# Fitting a minibinder to a pepper kinase

An isoleucine stood out from one helix of the target, a hydrophobic knob with lysine and glutamate side chains close by. The target was a non-specific serine/threonine protein kinase from Capsicum, possibly a single domain of it, and its partner was a 77-residue minibinder. All structures and binding outcomes described here were computed predictions, not measurements.

Target sequence: MSNGSLENWLYGEDCQLNLFQRITVMLDAAMAIEYLHHGKETPIVHCDLKPSNVLLNEDMVAHVGDFGISKIFAVSKSIAHTETLGTLGYIAPEGIVSTSGDVYSYSIMLMEILTKRRPTDEEICSENLDLRKWMTQSFSGTMLEVVDANLFPEEEQITSKSEICIASMVELALDCTKENSDSRISMKDVVKRLNKIKNTFLET

Starting binder: GPPPIRAEFRSRLTGAIVELARVPDGPEQDELAARLDAIRAEYRKYSRDPRLVREAWERVERPLDEARAAIERARAQ

Folding the sequences together gives this model.
Amino acid sequence: MSNGSLENWLYGEDCQLNLFQRITVMLDAAMAIEYLHHGKETPIVHCDLKPSNVLLNEDMVAHVGDFGISKIFAVSKSIAHTETLGTLGYIAPEGIVSTSGDVYSYSIMLMEILTKRRPTDEEICSENLDLRKWMTQSFSGTMLEVVDANLFPEEEQITSKSEICIASMVELALDCTKENSDSRISMKDVVKRLNKIKNTFLET
Amino acid sequence: GPPPIRAEFRSRLTGAIVELARVPDGPEQDELAARLDAIRAEYRKYSRDPRLVREAWERVERPLDEARAAIERARAQ
């Protein structure tokens, strides 16, 4: 992919993604994962969703990396308990290969793109605190203090509708990181909600 | 005299935004979002001058309380 990975764009020295670009990249990624989970008769589980596996082409359209697909084939055969079941910080708490585990990893990426904080960030991850818990604690009152300030490069562009979009994305991520995997929504539902968020943003 | 602007204006505004995101898309959500934008604009005008405490209460704090109540009713539908 000619524009590198989502990780490069989030953490690169001179790289900035605005709110619309982040919504769009995450929607593209969600659609790719939806296809893996629901587009064929047998679900395909990626198992290693993270920003470095989200690749951007010359038009800034996001694709999920082929490296993750290779891991899926290996995992589906008999290696469910190996050290290669994913990457620290993105692995669902149940620790098994499943489509709901991919939903969890995707939602950690969604939190990461909104905060520009790694799920292994040493300033956040102390004691019994991680990125998910930090977002949960912040959601009802301090959510806009913990999101990346560069979502709005100019203060005059801050409107209540754009903040509603951020709140909706945070709530989506929290719905996808429920500890009980049966309580997580599907990638079909994620795509539907992200399309709604994107449409709300475009109406501003 | 009228009470001063509450110290937690930004947190109260953030809470209102979170609750408004749970109101279904449509004219009511749009209208309430516009009300919050208007309140934010008034906050910028009146919060920095302590001589305007009465105007700040009437133009910022009371409207925010009223908007939050309206959002709560809309969400409860």

That isoleucine was I164. Residues numbered above 100 here belong to the target, and the rest to the binder.

Binder helix 1 covered I164 with I17, L20 and A21, while V18 met F139, T14 lay against the loop at G141, and R22 paired with E171. From helix 2, Q29 and D30 engaged K161, D37 hydrogen-bonded to S160, and R40 paired with E163. Each mutant was made from the best design so far and compared with it, and only improvements were carried forward.

## The hydrophobic middle and its edges

The first mutant carried A33→V, at a helix 2 alanine that rested against K161. The swap made predicted binding about the same and was not kept. Valine still touched K161 and R44 gained contact with E156, but D25 lost its hydrogen bond to T200 and Q29 left I164. These changes may have offset one another.

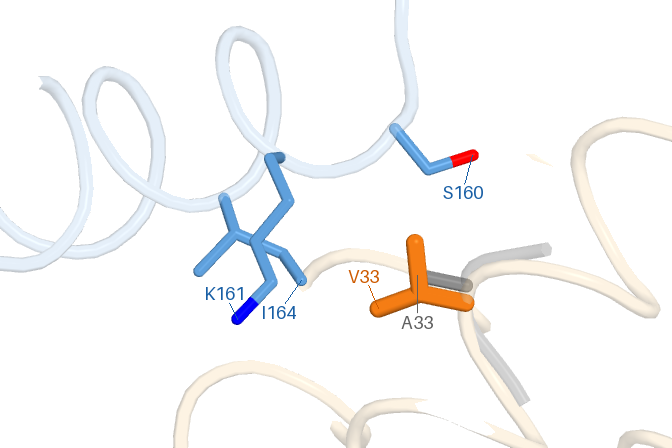
A33→V beside S160, K161 and I164, with the old side chain gray, the new one orange and target residues blue. Throughout, dashed lines are the polar contacts of just the one model drawn; the text goes by what most predictions agree on, which may be fewer bonds.

On helix 1, V18→L lengthened the side chain that met F139. This variant showed poorer predicted binding. Leucine kept F139 and also reached S140, so the added contact did not help; the compact valine probably fitted the space better.

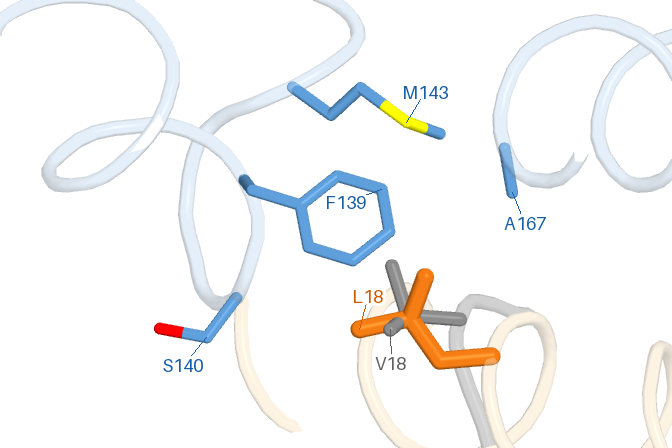
V18→L with target residues F139, S140, M143 and A167.

G15→N added a side chain to a helix 1 glycine that only grazed S140. As I read the prediction, this was a large loss for binding. The binder could no longer be placed reliably, perhaps because the helix approached the target loop too closely to admit asparagine here.

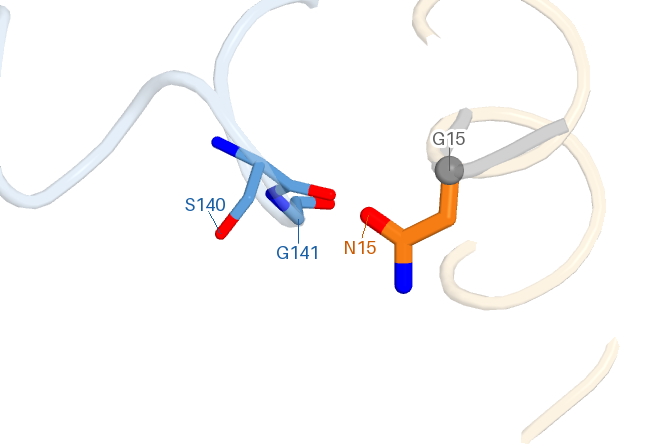
G15→N laid onto the earlier design's pose, near target S140 and G141.

L20→M exchanged a branched helix 1 side chain lying against I164 for an unbranched one. It made predicted binding far weaker. No dependable model of the complex emerged, suggesting that this position needed leucine's shape as well as its hydrophobicity.

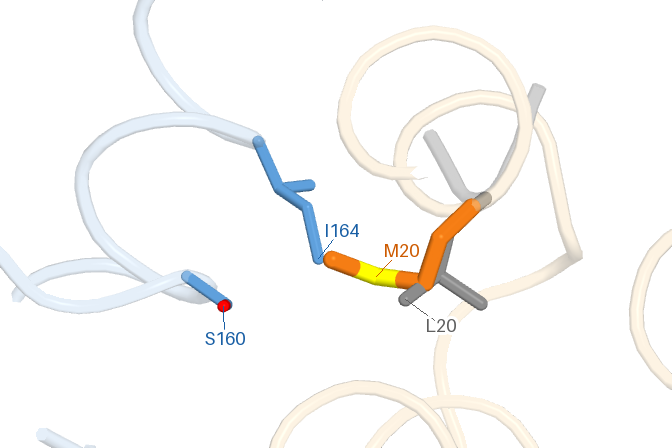
L20→M overlaid on the earlier pose, with target S160 and I164.

## The S160 flank and the G141 loop

L36→M altered a helix 2 leucine that just brushed S160. The variant showed better predicted binding and became the best design so far. Methionine hardly touched S160 either, while R44 gained contact with E156 and A33 lost contact with K161. These shifts did not clearly explain the gain.

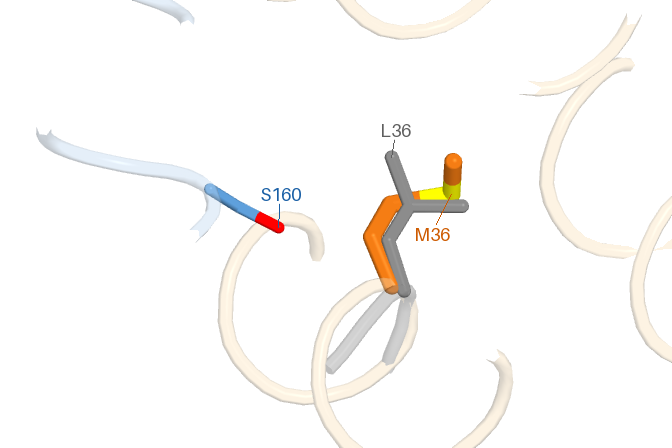
L36→M next to target S160.

T14→V replaced a hydroxyl with a methyl group where helix 1 lay against G141 and M143. To my eye, the computed result was a heavy loss for binding. Valine kept both contacts and added L144, but the loop's polar backbone may have been poorly served by a wholly nonpolar neighbour.

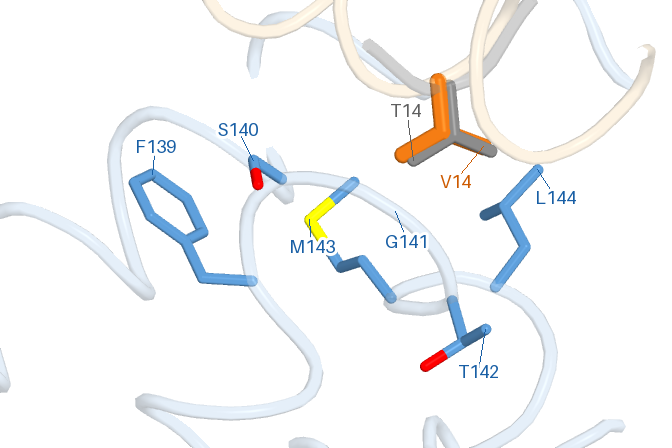
T14→V against the target segment from F139 to L144.

The next mutant combined A33→V and A41→S on helix 2. A33 now made a backbone hydrogen bond to S160, whereas A41 had no lasting target contact. The pair made predicted binding stronger, and both swaps were kept. V33 skimmed S160, K161 and I164, and S41 found no steady partner. Elsewhere T14 gained a hydrogen bond to E163, while A21 left I164 and R44 left E156. The binder may have settled differently, but neither swap could take the credit, since A33→V had been tested alone only before M36 arrived.

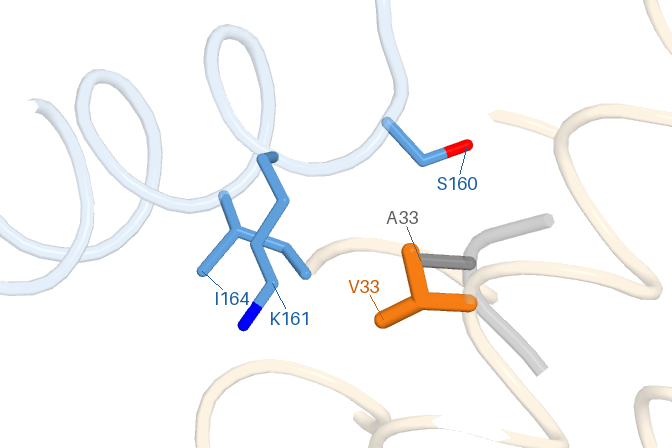
A33→V with target residues S160, K161 and I164.

R22→M and R44→E together replaced the helix 1 arginine paired with E171 and a helix 2 arginine then hydrogen-bonded to the I158 backbone. This variant showed much poorer predicted binding. M22 scarcely reached E171, and E44 held no steady contact. Q29 regained a hydrogen bond to K161, but T14 lost its bond to E163, and D37 and R40 each lost an interaction with S160. Removing positive charge near so many target glutamates was a plausible cause, although the swaps' effects could not be separated.

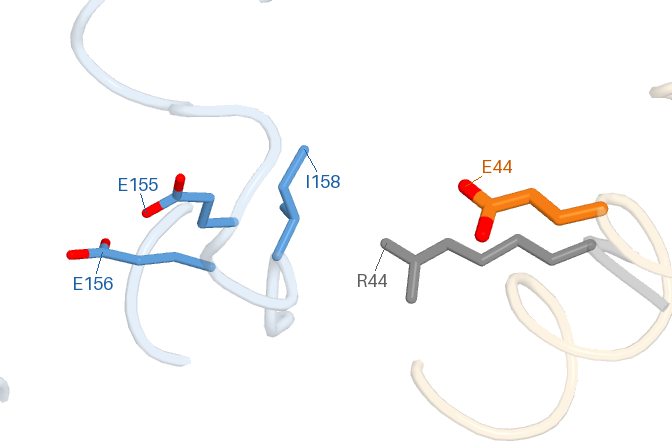
R44→E near target E155, E156 and I158.

M36→L restored the starting residue where methionine lightly touched S160. I took the prediction as a large loss for binding, and M36 stayed. Leucine made the same marginal contact, but the hydrogen bond from T14 to E163 vanished. Both comparisons at position 36 favored methionine, possibly through an indirect effect on how the binder's helices sat together.

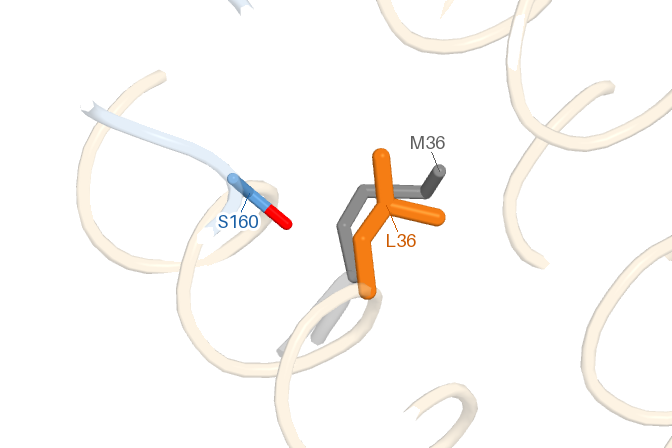
M36→L beside target S160.

T14→N put an amide where threonine touched G141 and M143 and hydrogen-bonded to E163. The swap made modelled binding stronger and was carried forward. Asparagine hydrogen-bonded to the backbone of F139, S140, M143 and L144 and nestled against G141 through L144. R10 also gained packing against E145, I17 against L144, and A21 against I164. An amide can both donate and accept hydrogen bonds, so it probably satisfied this backbone better than threonine, and in a way valine could not.

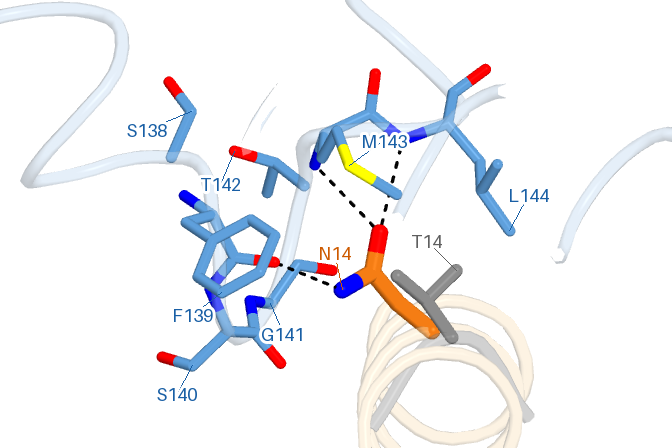
T14→N alongside target residues S138 to L144.

## The charged rim

R22→N and R40→A changed the arginines that formed salt bridges with E171 and E163, respectively; R40 also hydrogen-bonded to S160. The double mutant showed far poorer predicted binding. Its position on the target was uncertain, plausibly because neither short, neutral replacement could form a salt bridge, though either swap might have dominated.

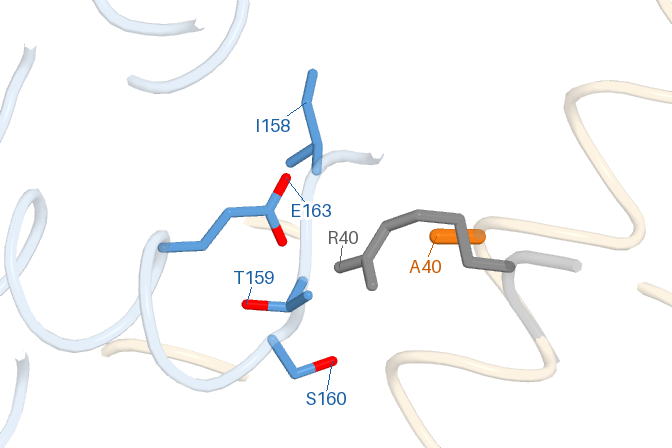
R40→A placed on the earlier pose, with target I158, T159, S160 and E163.

R10→M and R40→K came next. On helix 1, R10 lay against E145 and formed a salt bridge with it, while R40 still held S160 and E163. In my reading, the pair was a predicted gain for binding, and both swaps joined the best design so far. M10 touched E145 without the salt bridge. K40 retained arginine's interactions, added contact with Q157 and hydrogen-bonded to the I158 backbone. L13 met L144, and D25 bonded to T200, though close to the like-charged E203. Lysine may have fitted the loop better while preserving the charge, but neither swap was tested alone.

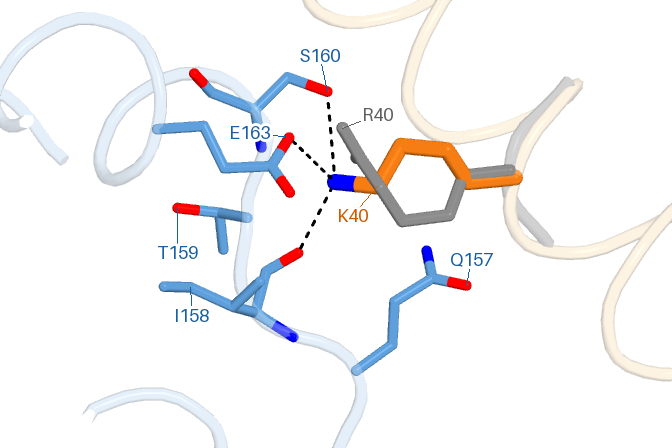
R40→K among target Q157, I158, S160 and E163.

Q29→W placed an indole ring on helix 2 where glutamine hydrogen-bonded to K161. It made predicted binding much weaker. With no trustworthy pose to inspect, the likeliest explanations were loss of the amide's bond and crowding near K161 and I164.

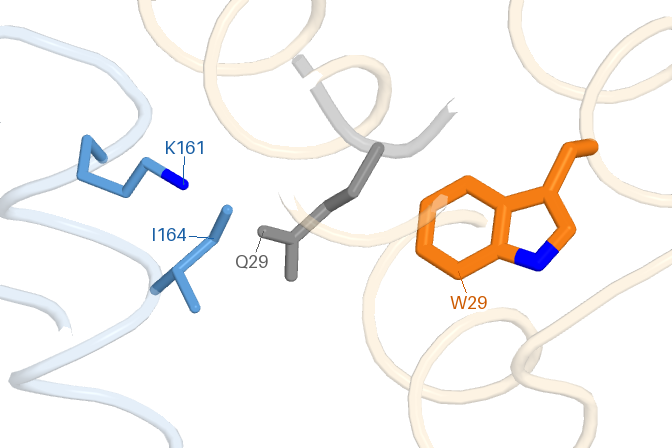
Q29→W superimposed on the earlier pose, beside target K161 and I164.

## From I164 across to F139 and L144

A21→F enlarged a helix 1 alanine that sat against I164. The variant showed far poorer computed binding and had no well-defined placement. Alanine probably allowed the binder and target helices an approach too close for a phenyl ring.

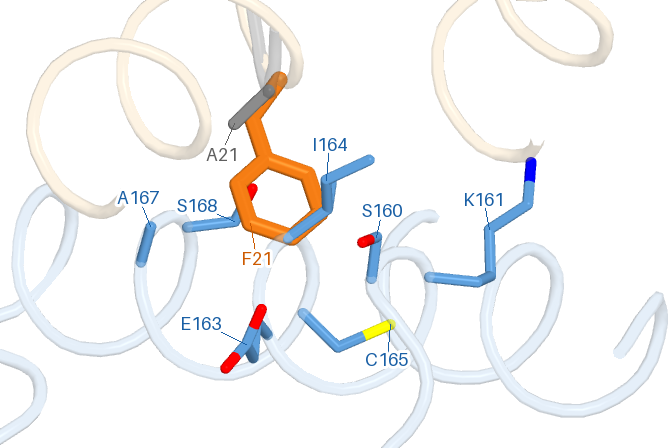
A21→F laid onto the earlier pose, near target I164, A167 and S168.

V18→E introduced a charge at the valine touching F139. I judged this a severe loss for predicted binding. The complex could not be modelled with confidence. Like leucine, glutamate may have been too long, and its carboxylate would also be costly to bury against an aromatic ring.

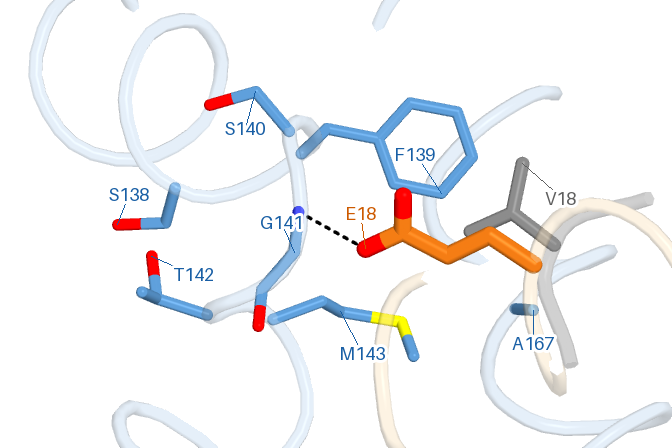
V18→E with target F139, S140, M143 and A167.

L20→S and D37→S shortened a residue on each helix. L20 covered I164, while D37 hydrogen-bonded to the side chain and backbone of S160 and, through its own backbone, to Q157. Together the swaps made predicted binding far weaker, leaving no reliable pose. Serine was probably too small and polar to cover I164 and may have been too short to replace aspartate, but the blame could not be divided.

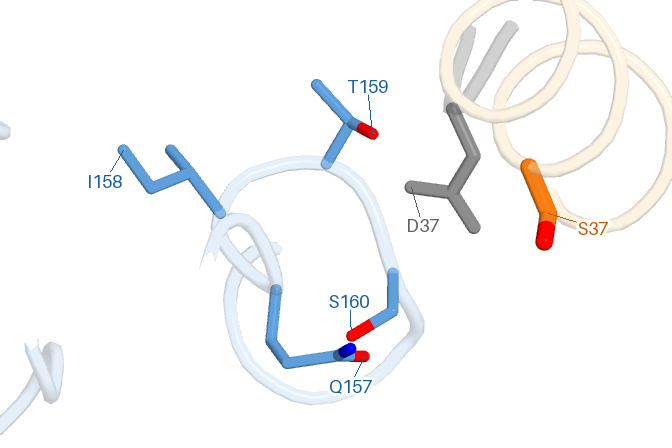
D37→S beside target residues Q157 to S160.

N14→M put a nonpolar chain in place of the amide bonded to the backbone of F139, S140, M143 and L144. This variant showed much poorer predicted binding. Methionine touched only M143 and L144, without those hydrogen bonds. M10 shifted from E145 to L144, while L13 and I17 lost L144. As with valine, hydrophobic contact seemed a poor substitute for a polar group here.

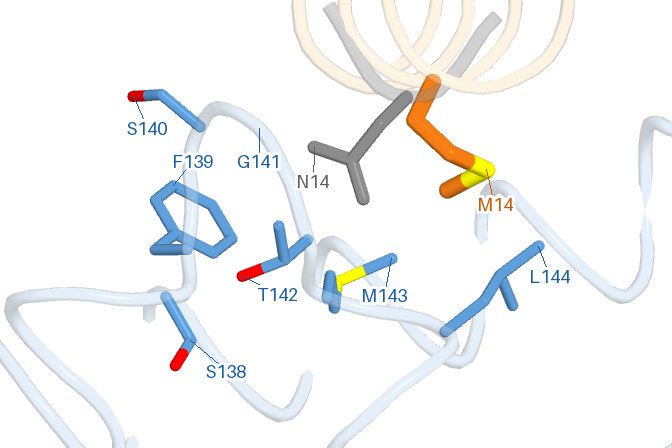
N14→M against target residues S138 to L144.

## The whole interface

The best design overall carried R10→M, T14→N, A33→V, L36→M, R40→K and A41→S. It was predicted to bind far better than the starting design, with a confidently modelled interface.

Final binder: GPPPIRAEFMSRLNGAIVELARVPDGPEQDELVARMDAIKSEYRKYSRDPRLVREAWERVERPLDEARAAIERARAQ

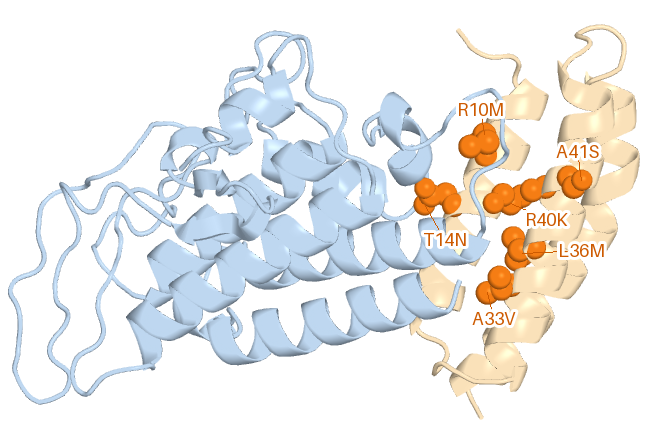
The final complex, with the target pale blue, the binder pale orange and side chains that differ from the start as orange spheres.

The predictions favored a closely fitted hydrophobic middle, with I17, L20 and a small A21 around the target's I164, and a compact V18 on F139. Beside it, they favored asparagine at binder position 14 to hydrogen-bond to the target backbone, and glycine at 15. Methionine was preferred to leucine at 36, despite little direct contact.

Around the rim, the favored design offered Q29 and D30 to K161, D37 to S160, and positive side chains at 22 and 40 to E171 and E163. Support for positions 22, 37 and 40 came only from paired swaps, and I17 and D30 were never varied. The predictions argued against added bulk at 15, 18, 21 or 29, a reshaped side chain at 20, a nonpolar one at 14, and removal of the positive charges facing E163 and E171.